# Redesigning an antibody against an HTH luxR-type domain, step by step

The target is an HTH luxR-type domain-containing protein from the Terrabacteria group.

Target sequence: MISLLNGGVMTRQAAARERIAALTAREREVLALVGTGLSNAEIGERLFLVEGTVKVYVSTMLSRLGLKNRVQAAVLAYQAGLVEE

Starting antibody, VH then VL, with residues numbered sequentially along each chain: VH: EVQLQESGPSLVKPSQTLSLTCSVTGDSVSRWFWSWIRKFPGNKLEYMGYIAPGTFTEYHPSLKSRISITRDTSKNQYYLQLNSVTTEDTATYYCARQSLDYWGQGTSVTVSS VL: DIVLTQSPATLSVTPGDSVSLSCRASQSVSDELHWYQQKSHESPRLLIKYISQSVSGIPSRFSGSGSGTDFTLSINSVETEDFGMYFCQQNLESIATFGGGTKLEIK

Here is the predicted structure of the unmutated complex.
Amino acid sequence: MISLLNGGVMTRQAAARERIAALTAREREVLALVGTGLSNAEIGERLFLVEGTVKVYVSTMLSRLGLKNRVQAAVLAYQAGLVEE
Amino acid sequence: EVQLQESGPSLVKPSQTLSLTCSVTGDSVSRWFWSWIRKFPGNKLEYMGYIAPGTFTEYHPSLKSRISITRDTSKNQYYLQLNSVTTEDTATYYCARQSLDYWGQGTSVTVSS
Amino acid sequence: DIVLTQSPATLSVTPGDSVSLSCRASQSVSDELHWYQQKSHESPRLLIKYISQSVSGIPSRFSGSGSGTDFTLSINSVETEDFGMYFCQQNLESIATFGGGTKLEIK
Repeated sequence: MISLLNGGVMTRQAAARERIAALTAREREVLALVGTGLSNAEIGERLFLVEGTVKVYVSTMLSRLGLKNRVQAAVLAYQAGLVEE
Repeated sequence: EVQLQESGPSLVKPSQTLSLTCSVTGDSVSRWFWSWIRKFPGNKLEYMGYIAPGTFTEYHPSLKSRISITRDTSKNQYYLQLNSVTTEDTATYYCARQSLDYWGQGTSVTVSS
Repeated sequence: DIVLTQSPATLSVTPGDSVSLSCRASQSVSDELHWYQQKSHESPRLLIKYISQSVSGIPSRFSGSGSGTDFTLSINSVETEDFGMYFCQQNLESIATFGGGTKLEIK
């Protein structure tokens, strides 16, 4: 019974991880980098992608996840454990 | 320039835990994805897994019951722990930044009695 | 799981020859196909990223091509420093996989 009281954080993380399960490895990397506050240009430098390609990845990811903006993406990244708070 | 360096034992006995350290300079272990890869005798490479900037990890399915990847942001290091090793875990172990553009030099680990 | 099959397993060539190394994927990897070189006693080194994009510091004699499931690394006029192992790698799925490698050796 005591473990059930601590399960709320685990349940939210599990639900967040399930939401991102359909993403490619690259899309998860982009999601995490958005969550750490990087611009599309900075993300492109990390992934060896031009900024325009990153913009497409971000917009596609937001649409696939039903998210409206980068703030919601950052929240999902933290919930899934892709980034630290 | 990003640099990675593996360290740890070169010999581990069967059934023991293999523990390796990757020291990173020129980038932060807390703000990107960091990987472990190994090369077996016979030149076969296996991607073992990664740790995300947060707590999220993902591991090769054959290893996930006995592998752990963690980090220490204060030391800018990340770690591999592989439990219950056998002689089949004898390999050269590499740490690498995800997208595999920067690799450590590799550390040879032999599992033998 | 995406399986990458490299052929041939071994190429024996004389410096100055031009060669092509094949990598075939069990399913489409989109543009997430990369090539690595590993010389004896060295770590793997990225040669070509995203099928055909050059990497700073890599000689222009290395080039990549292909699409879908069939990919090629070409070395125009092999030099003695090019002998070693060559791996393709996919990064489409969350756990990357490598091909079995092609060994380029002196004839």

Every structure and every change in binding described here was computed, not measured in a laboratory.

## Step 1: VH Arg31 and Pro53

The first step paired two VH mutations: glutamine in place of Arg31 in CDR-H1, and arginine in place of Pro53 in CDR-H2. Arg31 had made only light contact with the target's Leu33, Thr36 and Arg46, while Pro53 packed against its Leu82 and Val83.

The pair was predicted to be harmless but no improvement, so the starting antibody remained the running best. Gln31 gained a hydrogen bond from its backbone to the target's Arg46. Arg53 rested on Thr36 and Val83, but its positive charge also sat near that same Arg46. Perhaps the new contacts and the like charges offset each other.

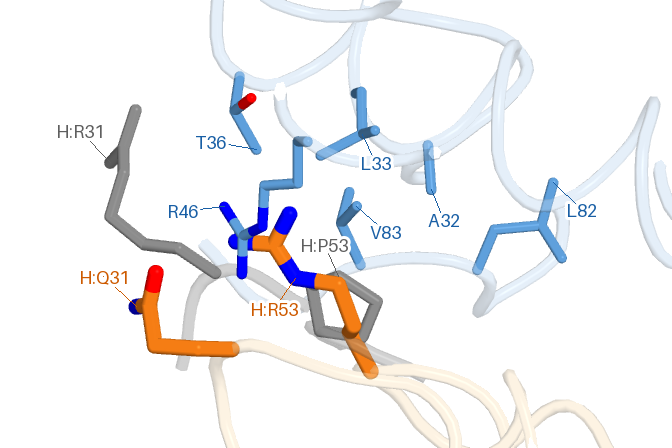
VH Arg31 to glutamine and Pro53 to arginine, near target residues Leu33, Thr36, Arg46, Leu82 and Val83; old side chains are gray, new ones orange and the target's residues blue. Throughout, dashed lines are the polar contacts of just the one model drawn; a bond that most other predictions lack is treated as absent in the text.

## Step 2: VH Phe56 and VL Glu93

Next came leucine in place of Phe56 in CDR-H2 of VH, together with threonine in place of Glu93 in CDR-L3 of VL. Phe56 lay against the target's Arg17, Gly81 and Leu82, and its backbone was hydrogen-bonded to the backbone of Gly81. Glu93 only brushed Ala25.

This was a predicted gain, and the double mutant became the running best. Leu56 kept every listed contact of the phenylalanine, and Thr93 still just grazed Ala25. The one new feature was a hydrogen bond between VH Thr55 and the target's Gln13. The contacts do not fully explain the gain, nor show which mutation brought it.

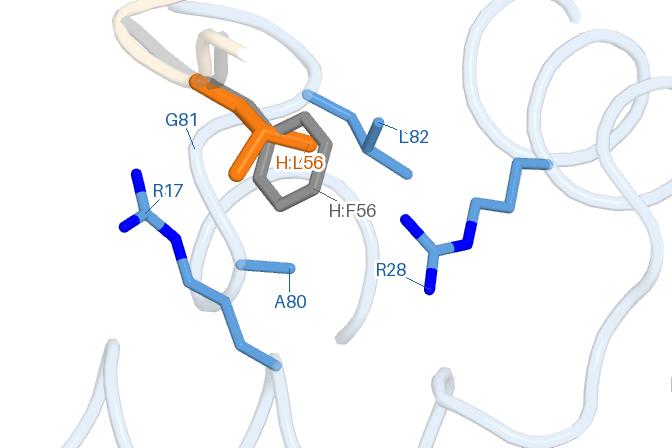
VH Phe56 to leucine, beside target residues Arg17, Gly81 and Leu82.

## Step 3: VL Asn91

Here serine was tried in place of Asn91 in CDR-L3 of VL. The asparagine made light contact with three target residues: Ala25, Arg26 and Glu29.

The variant was expected to be a weaker binder than the running best and was set aside. Ser91 still touched Ala25 but no longer reached Arg26 or Glu29. Over in VH, Ser99 also lost its hydrogen bond to Arg26. Serine is polar like asparagine but shorter, and that lost reach may be what hurt.

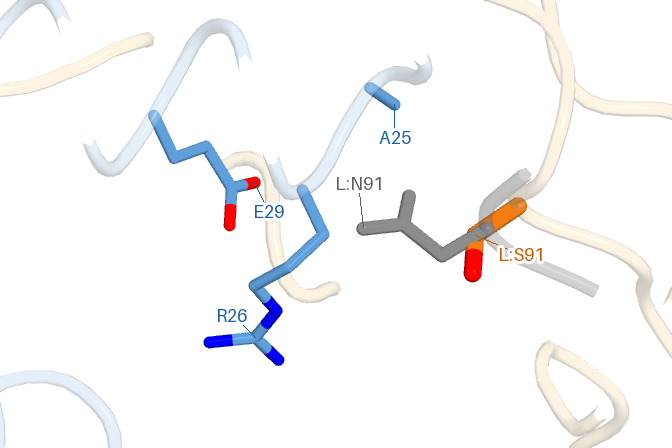
VL Asn91 to serine, near target residues Ala25, Arg26 and Glu29.

## Step 4: VH Pro53 and VL Lys49

Position 53 of VH came up again, this time with isoleucine in place of Pro53. It was joined by glutamate in place of Lys49, a VL framework residue that packed against the target's Phe48.

The score put this pair below the running best: a predicted loss. Ile53 found Thr36 and Val83 and made a backbone hydrogen bond with Leu82, yet Glu49 held no lasting contact with the target. Three VH contacts also disappeared: Trp32 with Leu33, Gln98 with Glu29, and Ser99 with Arg26. Those losses fit the poorer result, but the two mutations cannot be separated.

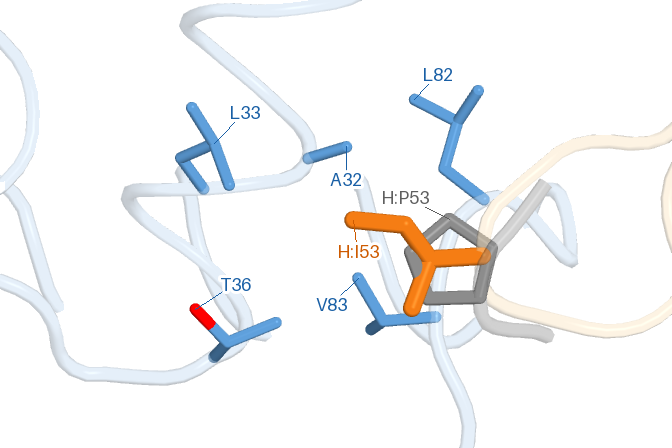
VH Pro53 to isoleucine, near target residues Thr36, Leu82 and Val83.

## Step 5: VH Gly54 and Ser99

Two more VH mutations followed: asparagine in place of Gly54 in CDR-H2, and leucine in place of Ser99 in CDR-H3. Gly54 was held to the target's Leu82 by a backbone-to-backbone hydrogen bond, and Ser99 hydrogen-bonded to Arg26.

The predicted loss was large, and the running best was unchanged. The model could not place this variant reliably on the target, so there are no new contacts to read. Glycine has no side chain, so anything added at position 54 needs room; crowding is one possible cause, though leucine at 99 is not cleared.

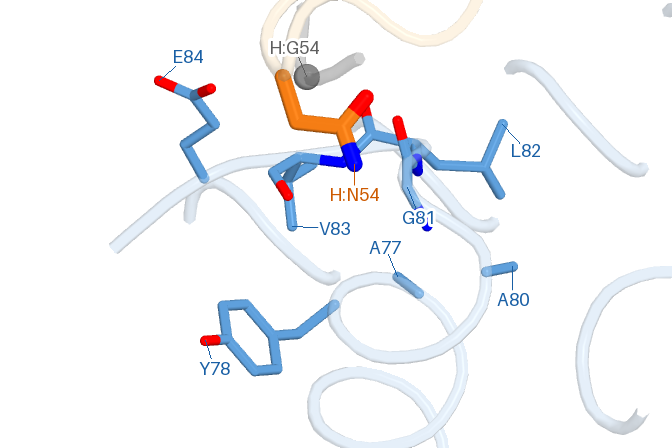
VH Gly54 to asparagine, with the variant laid onto the earlier design's pose near target residues Gly81, Leu82, Val83 and Glu84.

## Step 6: VH Leu56

The leucine from step 2 was now tested on its own, with tyrosine in place of Leu56. The leucine packed on the target's Arg17, Gly81 and Leu82 and kept the backbone hydrogen bond with Gly81.

By the score the two were level, and the leucine version stayed as the running best. Tyr56 preserved all of those contacts and spread further, onto Ile20 and Arg28. The larger aromatic ring evidently fits here, but its extra contacts brought no predicted advantage.

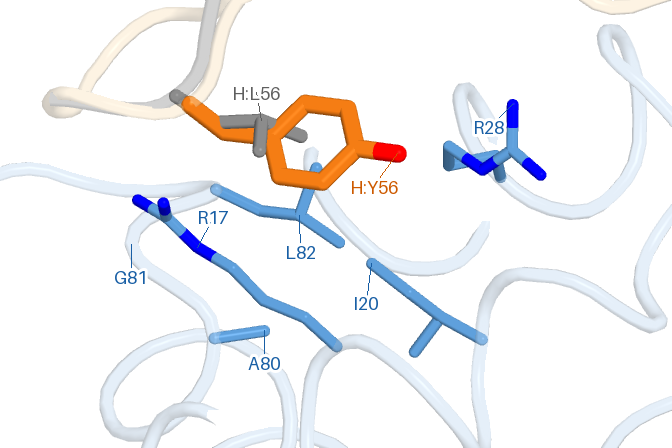
VH Leu56 to tyrosine, near target residues Arg17, Ile20, Arg28, Gly81 and Leu82.

## Step 7: VH Gly54 and Glu58

This step put tyrosine in place of Gly54 and a second tyrosine in place of Glu58, both in CDR-H2. Gly54 still had its backbone hydrogen bond with the target's Leu82, and Glu58 formed a salt bridge with Arg28.

The double mutant was predicted to be very harmful, and it was dropped. Once more no trustworthy binding pose emerged. Tyrosine carries no negative charge with which to replace the salt bridge to Arg28, which may account for part of the loss; the bulk added at position 54 may account for some too.

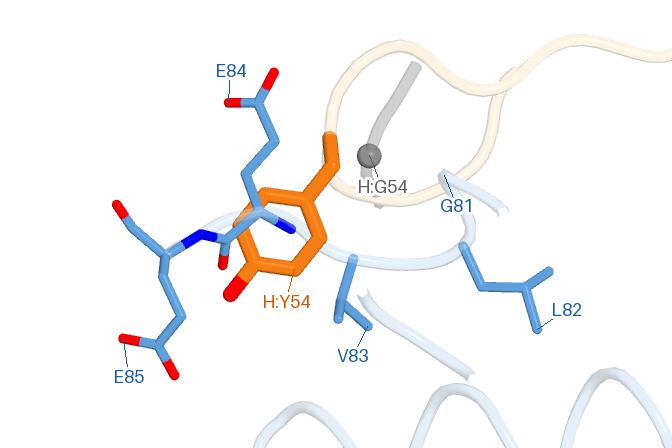
VH Gly54 to tyrosine, with the variant laid onto the earlier design's pose near target residues Gly81, Leu82, Val83 and Glu84.

## Step 8: VH Ser99

Position 99 in CDR-H3 returned alone, with methionine in place of Ser99. The serine's contribution was its hydrogen bond to the target's Arg26.

The methionine variant was superior by the score and became the running best. Met99 lay across Arg26, Leu47 and Phe48, trading one polar contact for a broader, mostly nonpolar one. That exchange probably outweighed the loss of the hydrogen bond between VH Thr55 and Gln13.

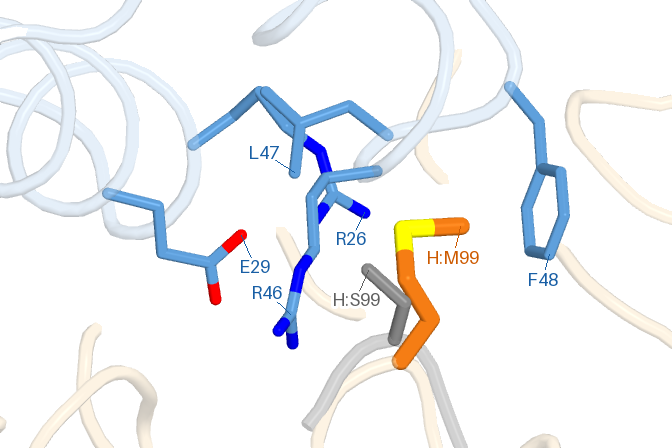
VH Ser99 to methionine, near target residues Arg26, Leu47 and Phe48.

## Step 9: VH Gln98 and VL Leu92

Phenylalanine was placed next door, in place of Gln98 in CDR-H3, along with glutamine in place of Leu92 in CDR-L3 of VL. Gln98 had hydrogen-bonded to the target's Glu29. Leu92 had packed on Thr24 and shared a backbone hydrogen bond with Ala25.

The pair was expected to be a stronger binder, and it took over as the running best. Phe98 covered Ala25 and Glu29, while Gln92 made only light contacts. Elsewhere in VH, Ser30 gained a hydrogen bond to Glu84, Tyr50 gained one to Arg28, and Phe33 packed on Arg28. Met99, however, let go of Leu47 and Phe48. The added aromatic surface is a plausible contributor, but the pair was never split.

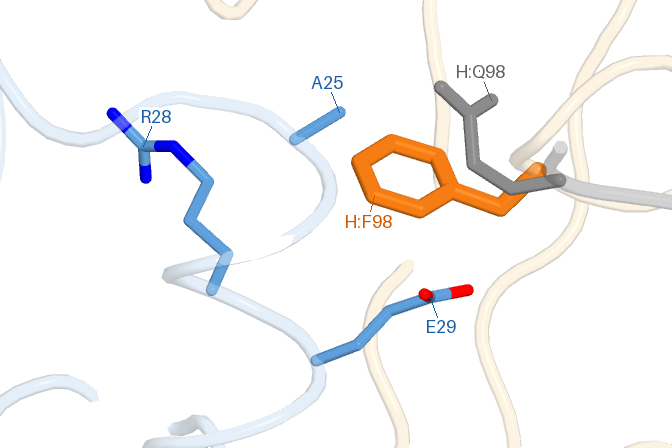
VH Gln98 to phenylalanine, with the old binder laid onto the new pose near target residues Ala25, Arg28 and Glu29.

## Step 10: VH Gly54 and Leu56

Serine in place of Gly54 was combined with asparagine in place of Leu56. Gly54's backbone now paired with that of the target's Gly81, and Leu56 still packed on Arg17, Gly81 and Leu82.

A large predicted loss followed, so neither mutation was kept. The complex could not be modelled with confidence. Asparagine is more polar than leucine and a poorer partner for Leu82, which may have mattered, though the serine shares the suspicion.

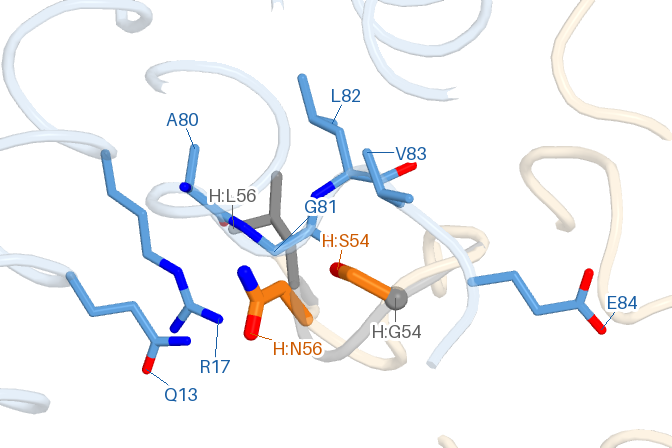
VH Gly54 to serine and Leu56 to asparagine, with the variant laid onto the earlier design's pose near target residues Arg17, Gly81, Leu82 and Val83.

## Step 11: VH Trp32

A single mutation came next: glutamate in place of Trp32 in CDR-H1. The tryptophan spread over four target residues, Glu29, Leu33, Arg46 and Leu47.

The variant was inferior by the score, and by a wide margin. Glu32 kept no steady contact with the target. The salt bridge between VH Asp27 and Arg46 vanished as well, as did the packing of Met99 on Ala25. Losing the broad aromatic surface is the likeliest reason.

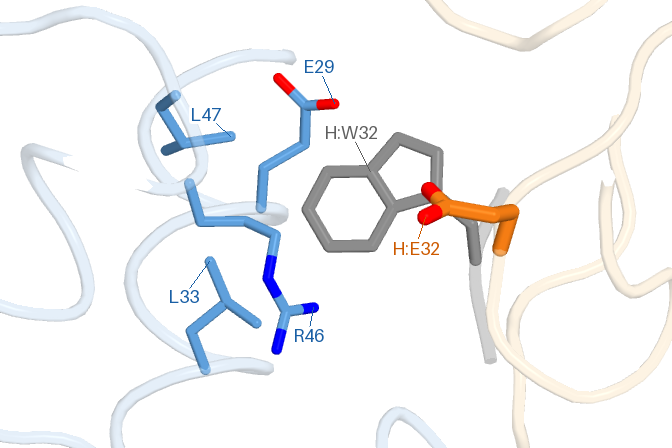
VH Trp32 to glutamate, near target residues Glu29, Leu33, Arg46 and Leu47.

## Step 12: VH Leu56 and VL Asp31

Valine in place of Leu56 was paired with isoleucine in place of Asp31 in CDR-L1 of VL. Leu56 had its usual contacts with Arg17, Gly81 and Leu82; Asp31 merely grazed the target's Tyr57.

Together they were predicted to be very harmful, and the running best held. Val56 kept Gly81 and Leu82 but lost Arg17, perhaps because valine is shorter. Ile31 touched Leu49, Thr53 and Tyr57 only lightly. VH Trp32 and Phe33 also lost some of their packing, and this pair alone cannot apportion the blame.

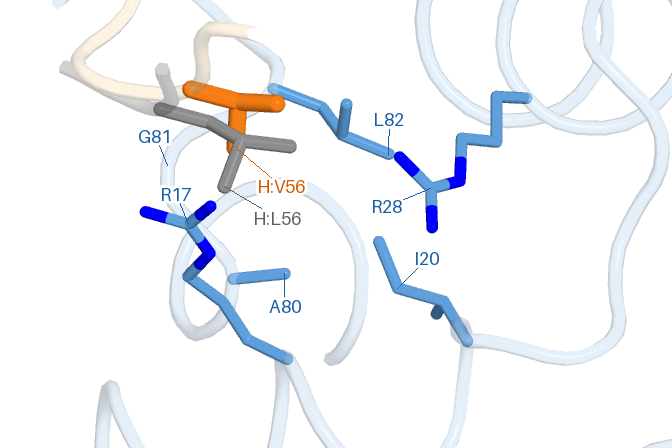
VH Leu56 to valine, near target residues Arg17, Gly81 and Leu82.

## Step 13: VH Ser30 and VL Ser94

Two serines were replaced: leucine in place of Ser30 in CDR-H1 of VH, and proline in place of Ser94 in CDR-L3 of VL. Ser30 hydrogen-bonded to the target's Glu84, and Ser94 packed on Arg28.

The result was a severe predicted loss, and both serines stayed. No dependable pose was found. Leucine's side chain cannot hydrogen-bond to Glu84, which could be part of the answer, but the proline may be equally to blame.

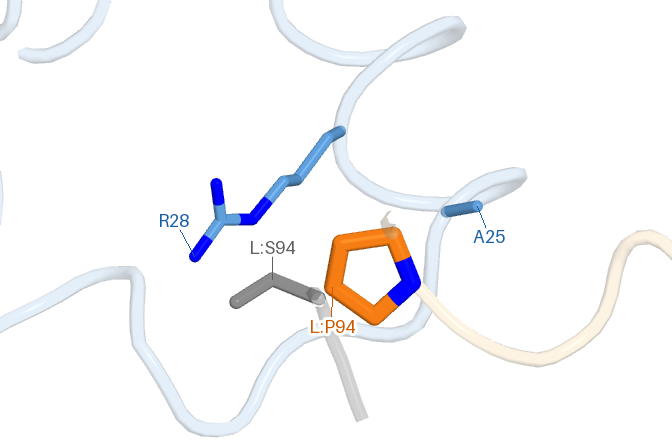
VL Ser94 to proline, near target residues Ala25 and Arg28.

## Step 14: VH Arg31 and Gly54

Glycine in place of Arg31 was tried with arginine in place of Gly54. Arg31 now lightly touched the target's Glu84, and Gly54 still had its backbone hydrogen bond with Gly81.

This double mutant was expected to be a much weaker binder. Arg54 did settle on Val83 and Glu84, the latter of opposite charge, but three VH contacts went missing: Asp27 with Arg46, Ser30 with Glu84, and Phe33 with Arg28. The new attraction apparently did not pay for those losses.

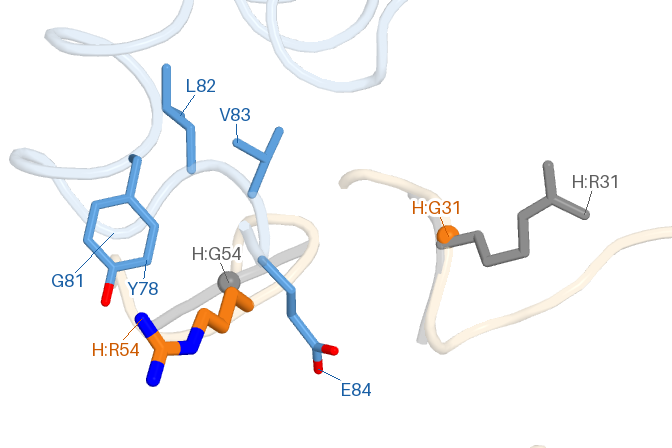
VH Arg31 to glycine and Gly54 to arginine, near target residues Gly81, Leu82, Val83 and Glu84.

## Step 15: VH Phe33 and VL Tyr50

Tyrosine in place of Phe33 in CDR-H1 of VH joined asparagine in place of Tyr50 in CDR-L2 of VL. Phe33 packed on the target's Arg28, Glu29, Ala32 and Leu82, and Tyr50 hydrogen-bonded to Arg26.

The predicted loss was again large, and the running best stood. The variant had no reliable pose, so its contacts explain nothing. Tyrosine brings a polar hydroxyl to a spot that phenylalanine filled with nonpolar surface, and asparagine is much smaller than tyrosine; either change could be responsible.

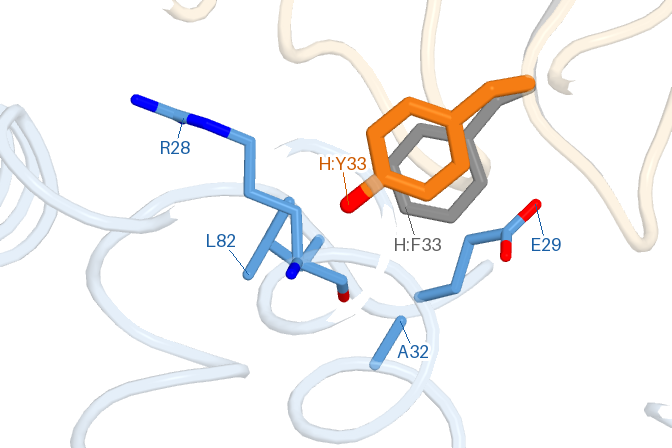
VH Phe33 to tyrosine, with the variant laid onto the earlier design's pose near target residues Arg28, Glu29, Ala32 and Leu82.

## Step 16: VH Trp32 and Leu56

Arginine in place of Trp32 was combined with tyrosine in place of Leu56. As before, Trp32 covered Glu29, Leu33, Arg46 and Leu47, and Leu56 packed on Arg17, Gly81 and Leu82.

The pair fell far below the running best by the score. Tyr56 looked well settled, gaining Ile20, Ala80 and a hydrogen bond to Arg28. Arg32 only skimmed the target's Arg46, a residue of like charge, and Asp27 lost its salt bridge there. Since tyrosine at 56 was neutral in step 6, on an earlier design, the arginine is the likelier culprit.

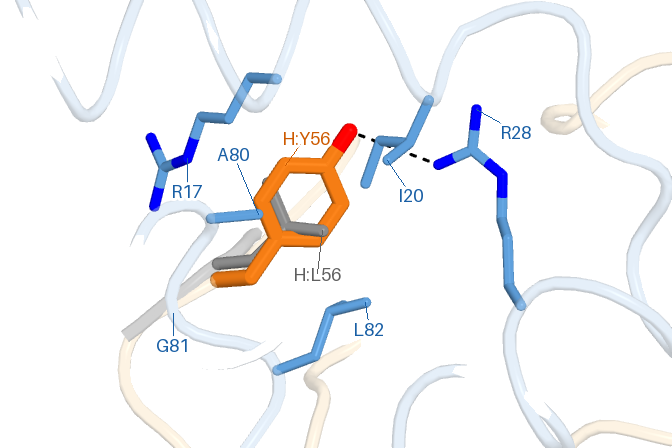
VH Leu56 to tyrosine, near target residues Arg17, Ile20, Arg28, Ala80, Gly81 and Leu82.

## Step 17: VH Leu56

Valine in place of Leu56 was then tested without a partner. The leucine's contacts were unchanged: Arg17, Gly81 and Leu82, plus the backbone hydrogen bond.

Alone, the mutation was predicted to be very harmful, so it is enough to cause a large loss without the VL change of step 12. There was no confident model to inspect this time. Valine's smaller side chain probably fills this site less well than leucine.

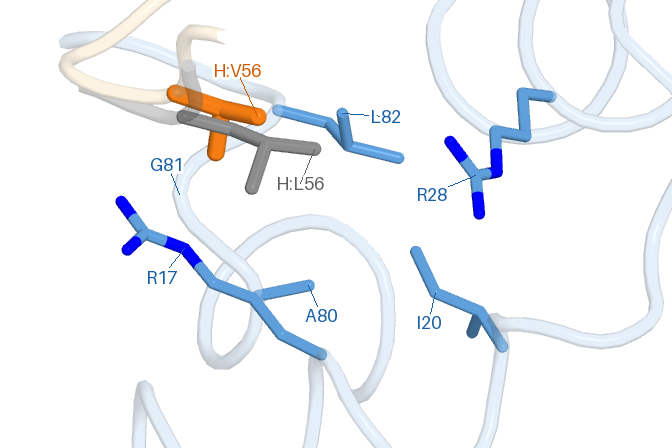
VH Leu56 to valine, near target residues Arg17, Gly81 and Leu82.

## Step 18: VH Ser30 and Phe33

The last step changed two CDR-H1 residues of VH, with tyrosine in place of Ser30 and glutamate in place of Phe33. Ser30 hydrogen-bonded to the target's Glu84, while Phe33 packed on Arg28, Glu29, Ala32 and Leu82.

The outcome was another large predicted loss, without a usable pose. Glutamate would put a negative charge near the target's Glu29 in place of a nonpolar ring, a likely problem, although the tyrosine's share is unknown.

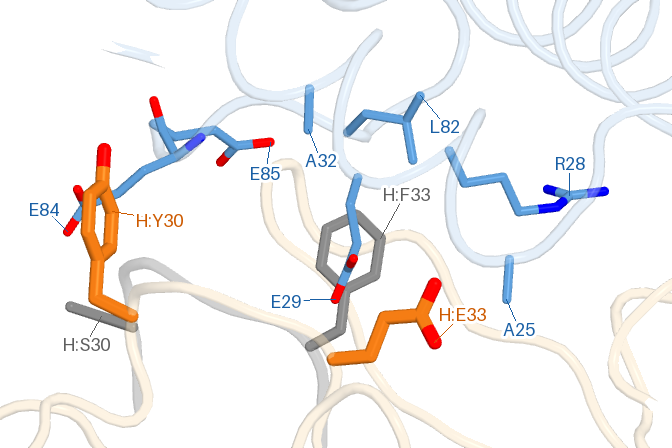
VH Ser30 to tyrosine and Phe33 to glutamate, with the variant laid onto the earlier design's pose near target residues Arg28, Glu29, Ala32, Leu82 and Glu84.

## What this target wants from a binder

The overall best was the step 9 design, predicted to bind far better than the starting antibody. It carries Leu56, Phe98 and Met99 in VH, and Gln92 and Thr93 in VL.

Final design, VH then VL: VH: EVQLQESGPSLVKPSQTLSLTCSVTGDSVSRWFWSWIRKFPGNKLEYMGYIAPGTLTEYHPSLKSRISITRDTSKNQYYLQLNSVTTEDTATYYCARFMLDYWGQGTSVTVSS VL: DIVLTQSPATLSVTPGDSVSLSCRASQSVSDELHWYQQKSHESPRLLIKYISQSVSGIPSRFSGSGSGTDFTLSINSVETEDFGMYFCQQNQTSIATFGGGTKLEIK

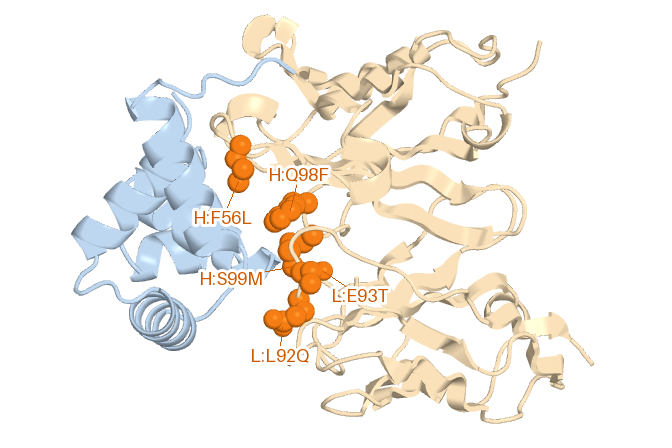
The whole final complex, with the target in pale blue, the binder in pale orange, and side chains that differ from the start as orange spheres.

The predictions favor a broad nonpolar core in VH, ringed by polar and charged contacts. Trp32 is central: glutamate alone was very harmful there, and arginine failed in a pair. Phe33 also seems worth keeping, though both of its replacements were tested alongside other mutations. In CDR-H3, methionine at 99 helped on its own, and phenylalanine at 98 belonged to a helpful pair.

Position 56 wants a side chain large enough to cover Arg17, Gly81 and Leu82. Leucine served well and tyrosine matched it on an earlier design, but valine alone was very harmful, and asparagine failed in a pair.

Around that core, the predictions favor keeping Asp27 opposite the target's Arg46, Glu58 opposite Arg28, and Ser30 near Glu84. In VL, Asn91 was better than the shorter serine, and Tyr50 offers a hydrogen bond to Arg26.

Gly54 is best left alone. Asparagine, tyrosine, serine and arginine all appeared there in strongly harmful pairs; none was tested by itself, so the case is suggestive, not settled. Above all, avoid trading the aromatic residues of CDR-H1 for charged ones, or trimming the side chain at position 56.